Mutations in a nanobody designed against a YkgJ family protein

The starting design was a 116-residue nanobody (VHH), modelled with all three CDRs and part of its framework against a bacterial YkgJ family cysteine cluster protein. Every structure and every judgment of binding here came from computation, not experiment.

Target sequence: MFNKHSAKSGRKQAKRQKDEKREKNPCEKCIPAKCCMYFSIEIDEPEDEGDYDDLLWIIAHKDVEIYVNDDKWYLMVQTPCRFYDPVRGCLIYPRRPRICREHRLEECEFDEDYGFDLHFHSFEELDRYIRNNT

Starting nanobody: EVQLVESGGGQVETGGSLRLSCQASGSIYSPVYMAWFRQRPGKEREFVATIIGSGGTITYGSSVKGRFTISRDNAKSTVYLQMNSLKPEDTAVYYCYALLGFRDSWGQGTQVTVSS

This is the structural model for those sequences.
Amino acid sequence: MFNKHSAKSGRKQAKRQKDEKREKNPCEKCIPAKCCMYFSIEIDEPEDEGDYDDLLWIIAHKDVEIYVNDDKWYLMVQTPCRFYDPVRGCLIYPRRPRICREHRLEECEFDEDYGFDLHFHSFEELDRYIRNNT
Amino acid sequence: EVQLVESGGGQVETGGSLRLSCQASGSIYSPVYMAWFRQRPGKEREFVATIIGSGGTITYGSSVKGRFTISRDNAKSTVYLQMNSLKPEDTAVYYCYALLGFRDSWGQGTQVTVSS
């Protein structure tokens, strides 16, 4: 799954005008480069106590968060991309993986309107949610 | 919610030193990205230094490399900027930035003035 806002719309590449042809390395201007500091993976929605317990085990680990967007559940790992350079941007820009090539600059700057349905930053937050909703 | 508070700004002569501090409050996690930016008079905000990831990878802007040192104390949720060999061109409002999960925060800024 692509980043938190574009997972369902990863095929938007064709709607861009000729930005690709003028694009030198827009990641050089994306400071701070939020999308290079994490990745997310869609996970199954928890349905029973065992599923929630598994999520508690996962979020007990550092640098892991869980969020829900458009009724889909995601595991997020906070980890910087090894090819990101704060001065030069993406060091492998012409050879970026497909998910990065389809990502637009506006999406890299992360929308300030933080519209996740749910977001758990910690074990305690998820545990509290489970207790309040079970 | 993370709030960032900068301190340590002030006025100093060319060649002098200052140490900026930025303390994060309301957070129990180490931000994945902590950085200093600055805005010189009449200019856009520009990158100064960053410390990224749990391994603490550090990068400097070319105009400050060799003169400035970024560091952090994870136990105090604080990032520092040691500024040595200051020049009048370093006069700016210095801003702390942190990215924690999907949420970012900017500090209020602290003025640094380097006199001739």

Numbering is sequential along each chain, rather than by an antibody scheme, and all mutations are the binder's. In CDR1, Tyr29 rested on target Ser122, while Val32 and Tyr33 met target Met37. Framework Phe37 and Phe47 covered target Ile31, and Thr50, Ile52 and Thr59 of CDR2 gathered around target Pro86. In CDR3, Tyr97 lay on target Pro32, the Gly101 backbone hydrogen-bonded to target Gln78, and Asp104 formed a salt bridge with target Lys34. Binder Phe102 sat among target Tyr38, Tyr67, Met76, Tyr114, Phe116 and His119. This design served as the first lead.

The first variant, Y29F with T50S, was far inferior to it by the score. The mutations removed a hydroxyl from the CDR1 ring beside target Ser122 and a methyl from the CDR2 residue on target Pro86. Both changes were chemically modest, but no reliable pose emerged to explain their effect.

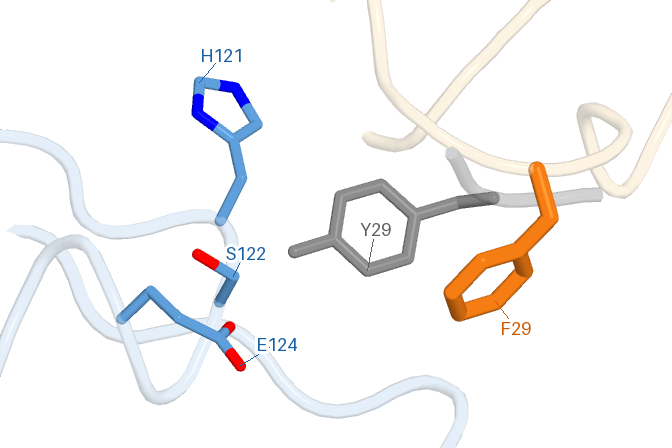
Y29F laid onto the earlier pose near target His121, Ser122 and Glu124, with the old side chain gray, the new one orange and target residues blue. Each close-up shows one of several predicted models, with close polar atoms joined by dashes; the text counts only contacts that most of the models share.

Y29L with F102W was computed to be unfavorable. Leucine replaced the ring on target Ser122, and tryptophan enlarged the CDR3 residue in the aromatic pocket around target Tyr67 and Phe116. The indole may have fitted poorly, although the placement of this variant was uncertain.

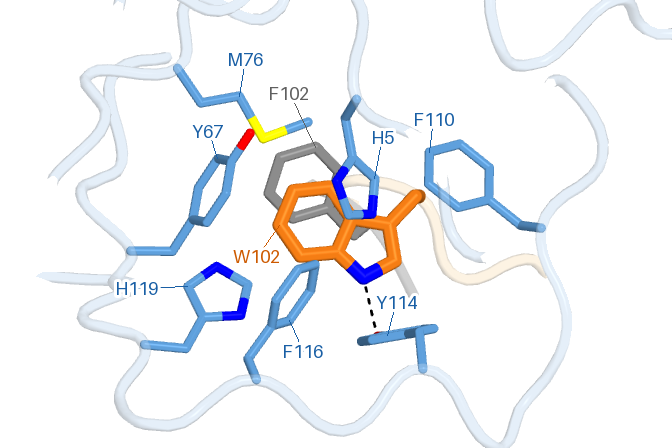
F102W near target Tyr67, Met76, Tyr114 and Phe116.

With T50G and G53K, both in CDR2, the modelled interface deteriorated. Glycine removed the side chain on target Pro86, while lysine put a long, charged group where the binder had only grazed target Pro80. Lost packing or crowding could have contributed, but the model settled on no dependable arrangement.

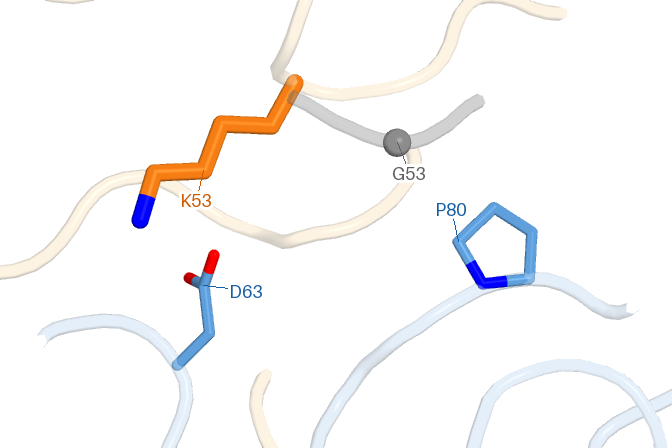
G53K laid onto the earlier pose near target Asp63 and Pro80.

The T50W and F102E variant was inferior by the score. It placed a bulky ring at the small contact with target Pro86 and a carboxylate at the largely hydrophobic pocket. Burying a charge is generally costly, though the new contacts could not be established.

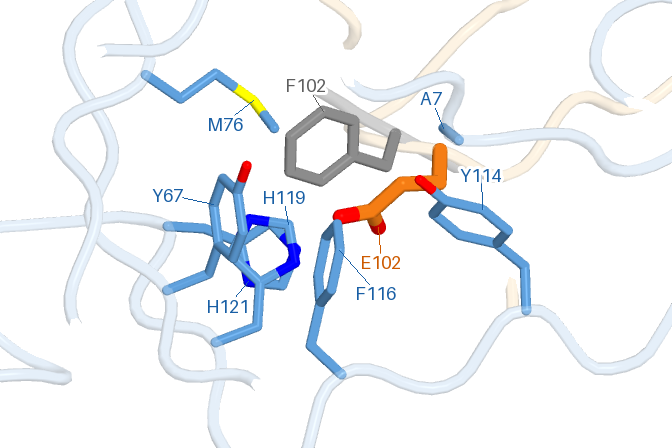
F102E near target Tyr67, Met76, Phe116 and His119.

Combining Y29V with Y97P was computed to be strongly unfavorable, and yielded no trustworthy pose. The tyrosines on target Ser122 and Pro32 were both lost. Proline also lacks a backbone NH, so it may have disturbed the strand leading into CDR3.

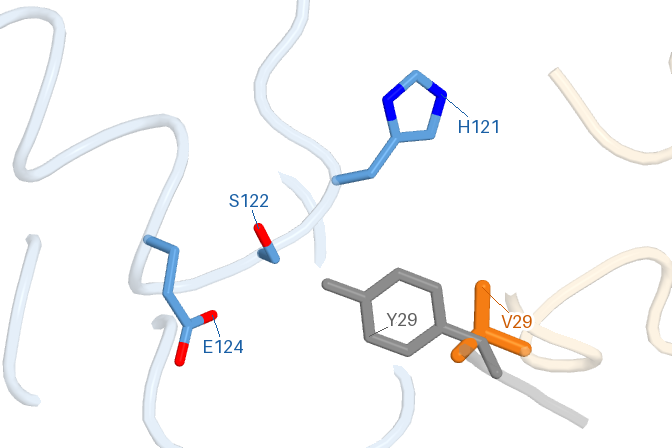
Y29V laid onto the earlier pose near target His121, Ser122 and Glu124.

T50S with F102W scored as inferior to the current lead. It trimmed the contact with target Pro86 and enlarged the pocket residue, again leaving the binding geometry unresolved. Each mutation had now appeared with two different partners, but neither had been tested alone.

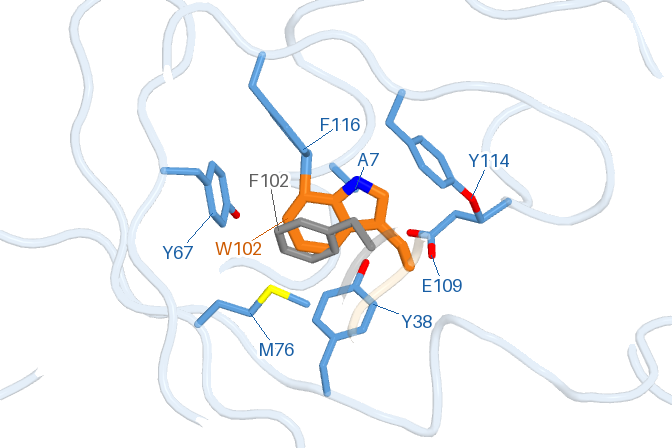
F102W near target Tyr38, Tyr67, Met76 and Tyr114.

Under Y97N and F102S, the modelled interface deteriorated sharply. Two CDR3 rings, one on target Pro32 and one in the pocket, gave way to small polar groups. No convincing pose was found, plausibly because so much nonpolar surface had gone.

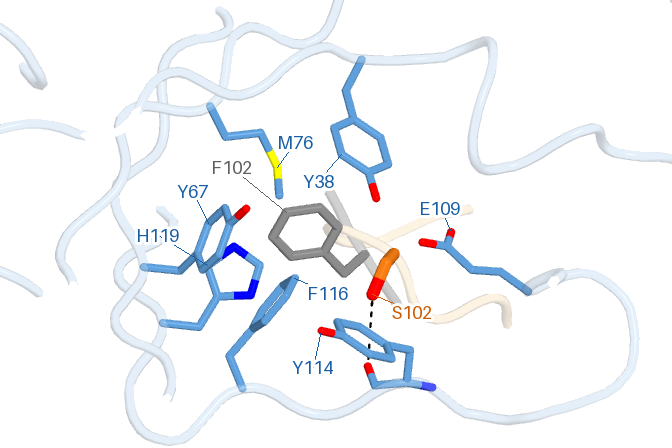
F102S near target Tyr38, Tyr67, Met76 and Phe116.

Y33F with R103S was superior by the score and became the current lead. In CDR1, Phe33 kept the tyrosine's packing on target Pro32 and Met37. In CDR3, Arg103 had only brushed target His121, and serine made no lasting contact. No new interaction accounted for the gain, although shedding a hydroxyl beside nonpolar residues, or a flexible charged side chain, may have helped.

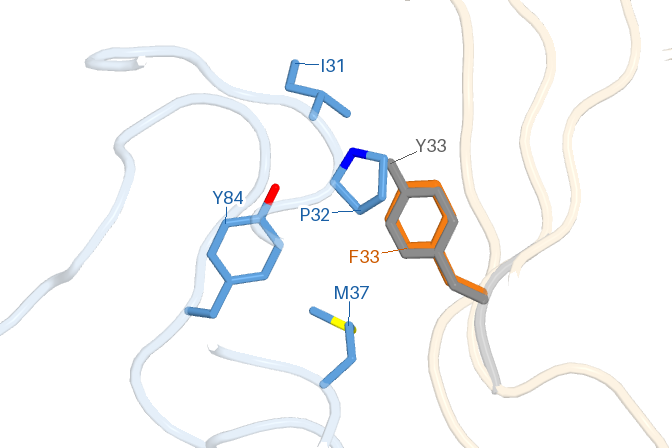
Y33F near target Ile31, Pro32, Met37 and Tyr84.

The pair S30G and G101A was computed to be unfavorable. Glycine gave up the faint contact of CDR1 Ser30 with target Gln78, whereas Ala101 in CDR3 preserved the backbone hydrogen bond to that residue. These small differences did not explain the result; altered loop flexibility was one possibility.

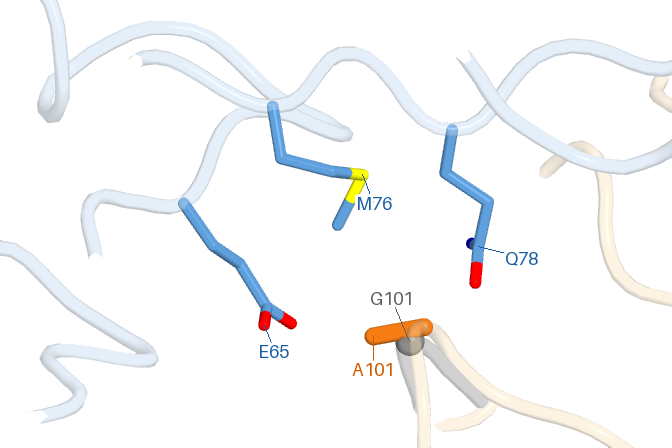
G101A near target Glu65, Met76 and Gln78.

F33L with L100D proved far inferior by the score. Leucine replaced the flat ring on target Pro32 and Met37, and aspartate replaced a CDR3 leucine that had skimmed target Gln78. Poorer packing, or repulsion from nearby target Glu65, was conceivable, but the pose was too uncertain to tell.

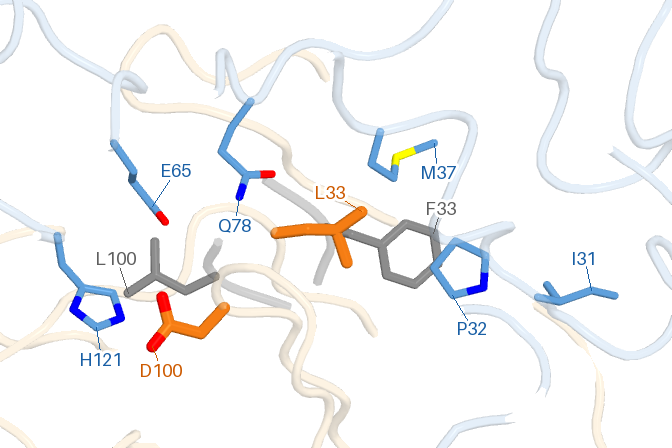
F33L and L100D near target Pro32, Met37, Glu65 and Gln78.

With Y29N and G55D, the modelled interface improved, and both mutations were carried forward. Where Tyr29 had rested on target Ser122, asparagine hydrogen-bonded to the backbone of target His121. Binder Ser30 also gained a backbone hydrogen bond to target Gln78. Position 55 in CDR2 made no stable contact before or after. The new bonds suggested that a small amide suited this polar edge, though the two mutations were not separated.

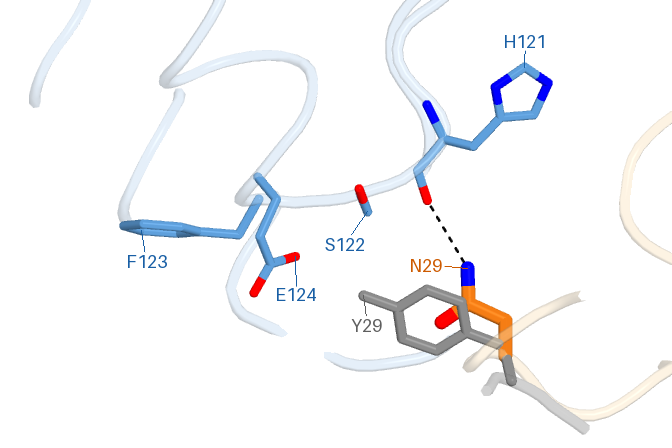
Y29N near target His121, Ser122, Phe123 and Glu124.

Y97L with F102E was computed to be highly unfavorable. Leu97 still packed on target Pro32, but Glu102 retained only target Phe116 among the pocket contacts and hydrogen-bonded to target His5. The binder also lost the Ser30 bond to target Gln78 and the Ile52 packing on target Pro86. One new polar contact apparently could not replace a well-filled pocket.

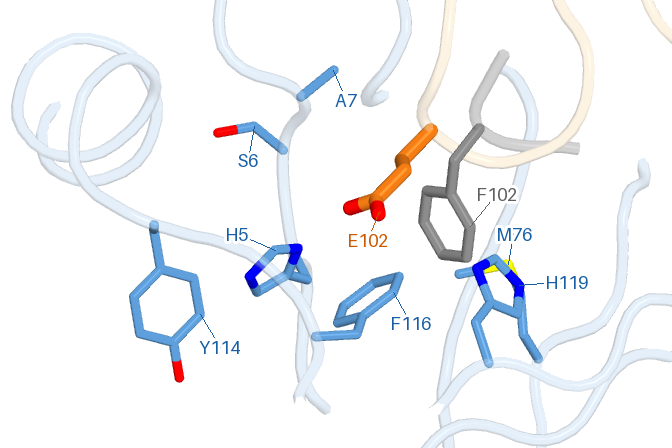
F102E near target His5, Met76, Tyr114 and Phe116.

Y97K with L100R was inferior by the score. Lys97 stayed on target Pro32 and hydrogen-bonded to the backbone of target Ile31. Arg100 exchanged a marginal contact with target Gln78 for a salt bridge with target Glu65, and binder Leu99 reached target Pro32. However, binder Phe33 left target Met37 and the Ser30 bond disappeared. Those losses, or the cost of desolvating two charges, may have outweighed the additions.

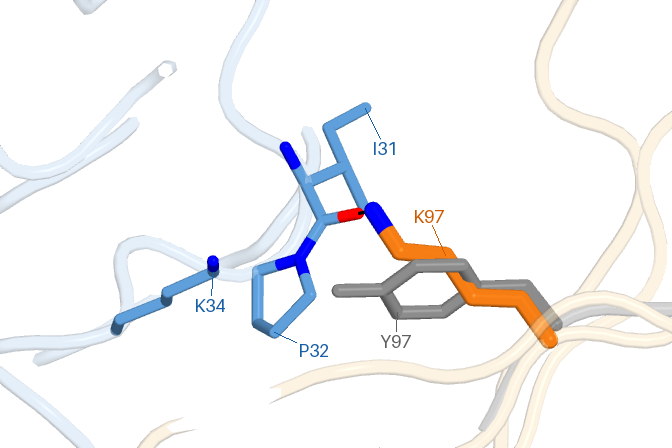
Y97K near target Ile31, Pro32 and Lys34.

For F33Y with T59I, the modelled interface deteriorated markedly. Tyr33 still met target Pro32 and Met37, and Ile59 in CDR2 met target Pro86 as threonine had. Framework Phe47, however, lost its packing on target Ile31. The restored hydroxyl or the larger residue at 59 may have shifted the binder on this hydrophobic surface.

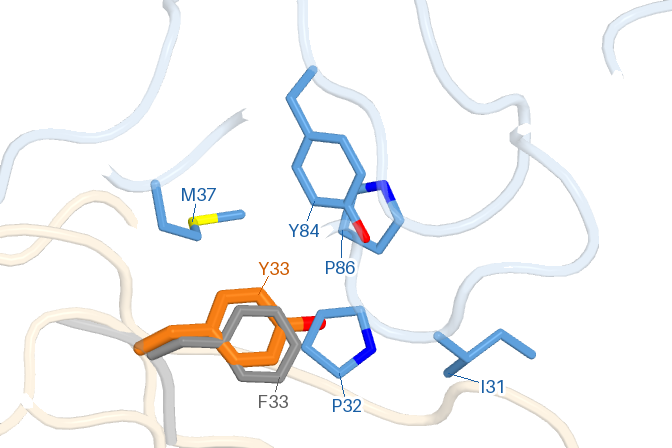
F33Y near target Ile31, Pro32, Met37 and Pro86.

I28S with L100V was computed to be favorable, making this variant the current lead. Ile28 in CDR1 had made no persistent contact, while serine lightly touched target His121 and Ser122. Val100, like leucine, only grazed target Gln78. The clearer change was at binder Asn29, which now packed on target Asp63 and hydrogen-bonded to its backbone. The smaller side chains may therefore have acted indirectly, by letting CDR1 settle differently.

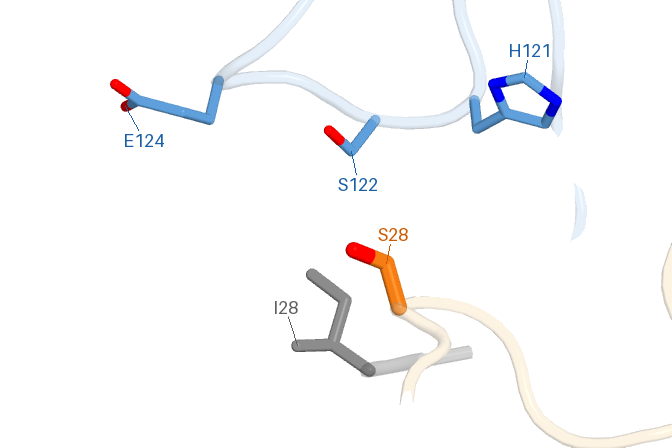
I28S near target His121, Ser122 and Glu124.

By the score, Y97S with F102V was greatly inferior. Ser97 no longer held contact with target Pro32. Val102 kept target Tyr38, Met76, Tyr114 and Phe116 but fell short of Tyr67 and His119, and binder Phe33 lost target Met37. A small hydrophobic residue seemed insufficient for the pocket, although the loss at position 97 could also have mattered.

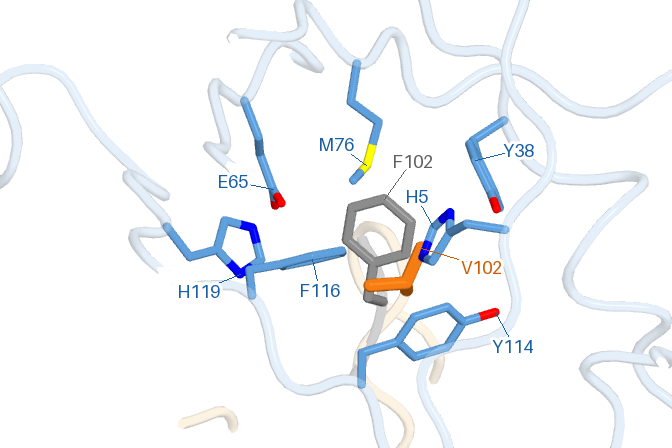
F102V near target Tyr38, Met76, Phe116 and His119.

F33Y and V100L, both returns to starting residues, were computed to be strongly unfavorable. Tyr33 kept target Pro32 and Met37 but lacked the contact with target Ile31 that Phe33 made in the current lead. Leu100 remained marginal at target Gln78. Binder Asn29 moved from target Asp63 back to the His121 backbone, and binder Val32 lost target Thr79. This was consistent with positions 33 and 100 influencing how CDR1 sat, without showing which mattered more.

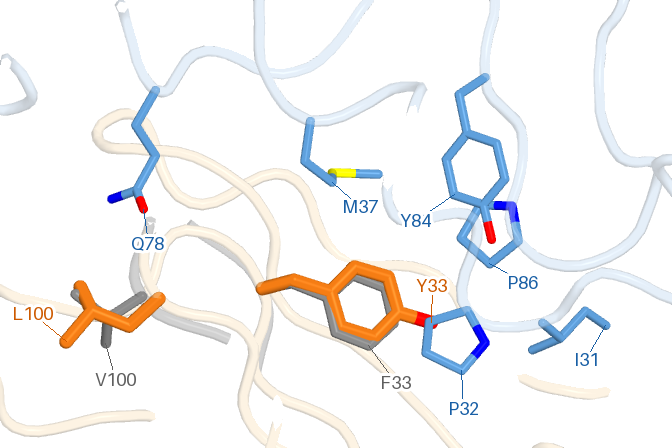
F33Y and V100L near target Ile31, Pro32, Met37 and Gln78.

S28D with Y97K was about level with the current lead by the score and was not adopted. Asp28 packed on target Ser122 but approached the like charge of target Glu124. Lys97 traded packing on target Pro32 for a hydrogen bond to the target Ile31 backbone. Binder Leu99 picked up target Pro32 and the Phe102 backbone bonded to target Lys34, while binder Phe33 lost target Met37. Gains and losses appeared to cancel.

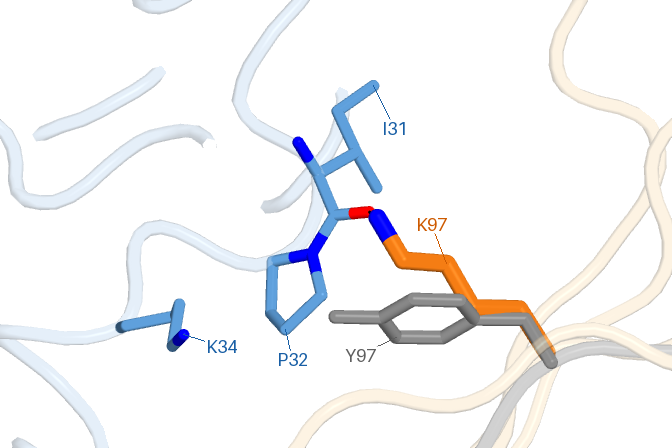
Y97K near target Ile31, Pro32 and Lys34.

The best design overall carried I28S, Y29N, Y33F, G55D, L100V and R103S. It was far superior to the start by the score, and its interface was predicted with confidence.

Final nanobody: EVQLVESGGGQVETGGSLRLSCQASGSSNSPVFMAWFRQRPGKEREFVATIIGSDGTITYGSSVKGRFTISRDNAKSTVYLQMNSLKPEDTAVYYCYALVGFSDSWGQGTQVTVSS

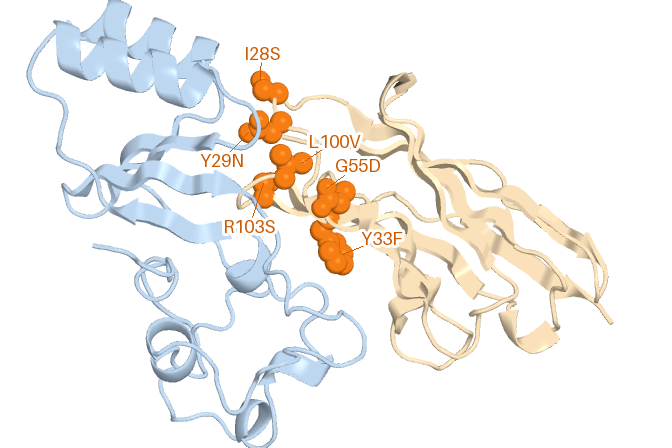
The final complex, with the target pale blue, the binder pale orange and side chains that differ from the start as orange spheres.

The predictions favored phenylalanine at binder position 102, in the pocket of target Tyr38, Tyr67, Met76, Tyr114, Phe116 and His119. Every variant with a larger, smaller or charged residue there was inferior. They also favored phenylalanine at 33, against target Ile31, Pro32 and Met37, and retaining Tyr97 on target Pro32, although lysine at 97 was tolerated in one pairing. Around target Pro86, the preferred designs kept Thr50, Ile52 and Thr59. Binder Phe37 and Phe47 on target Ile31, Leu99 on target Lys34 and Met37, and the Asp104 salt bridge to target Lys34 completed the core, but were never varied.

At the polar edge formed by target Asp63, Gln78 and His121, the predictions favored small residues and hydrogen bonds involving backbone: binder Ser28, Asn29, Ser30 and Gly101, with a compact Val100 nearby. They argued against replacing Phe102, restoring the hydroxyl at 33, resizing Thr50, placing a charge at 100, or gaining polar contacts at the expense of hydrophobic packing. Because all mutations were made in pairs, these preferences for single positions remained inferences.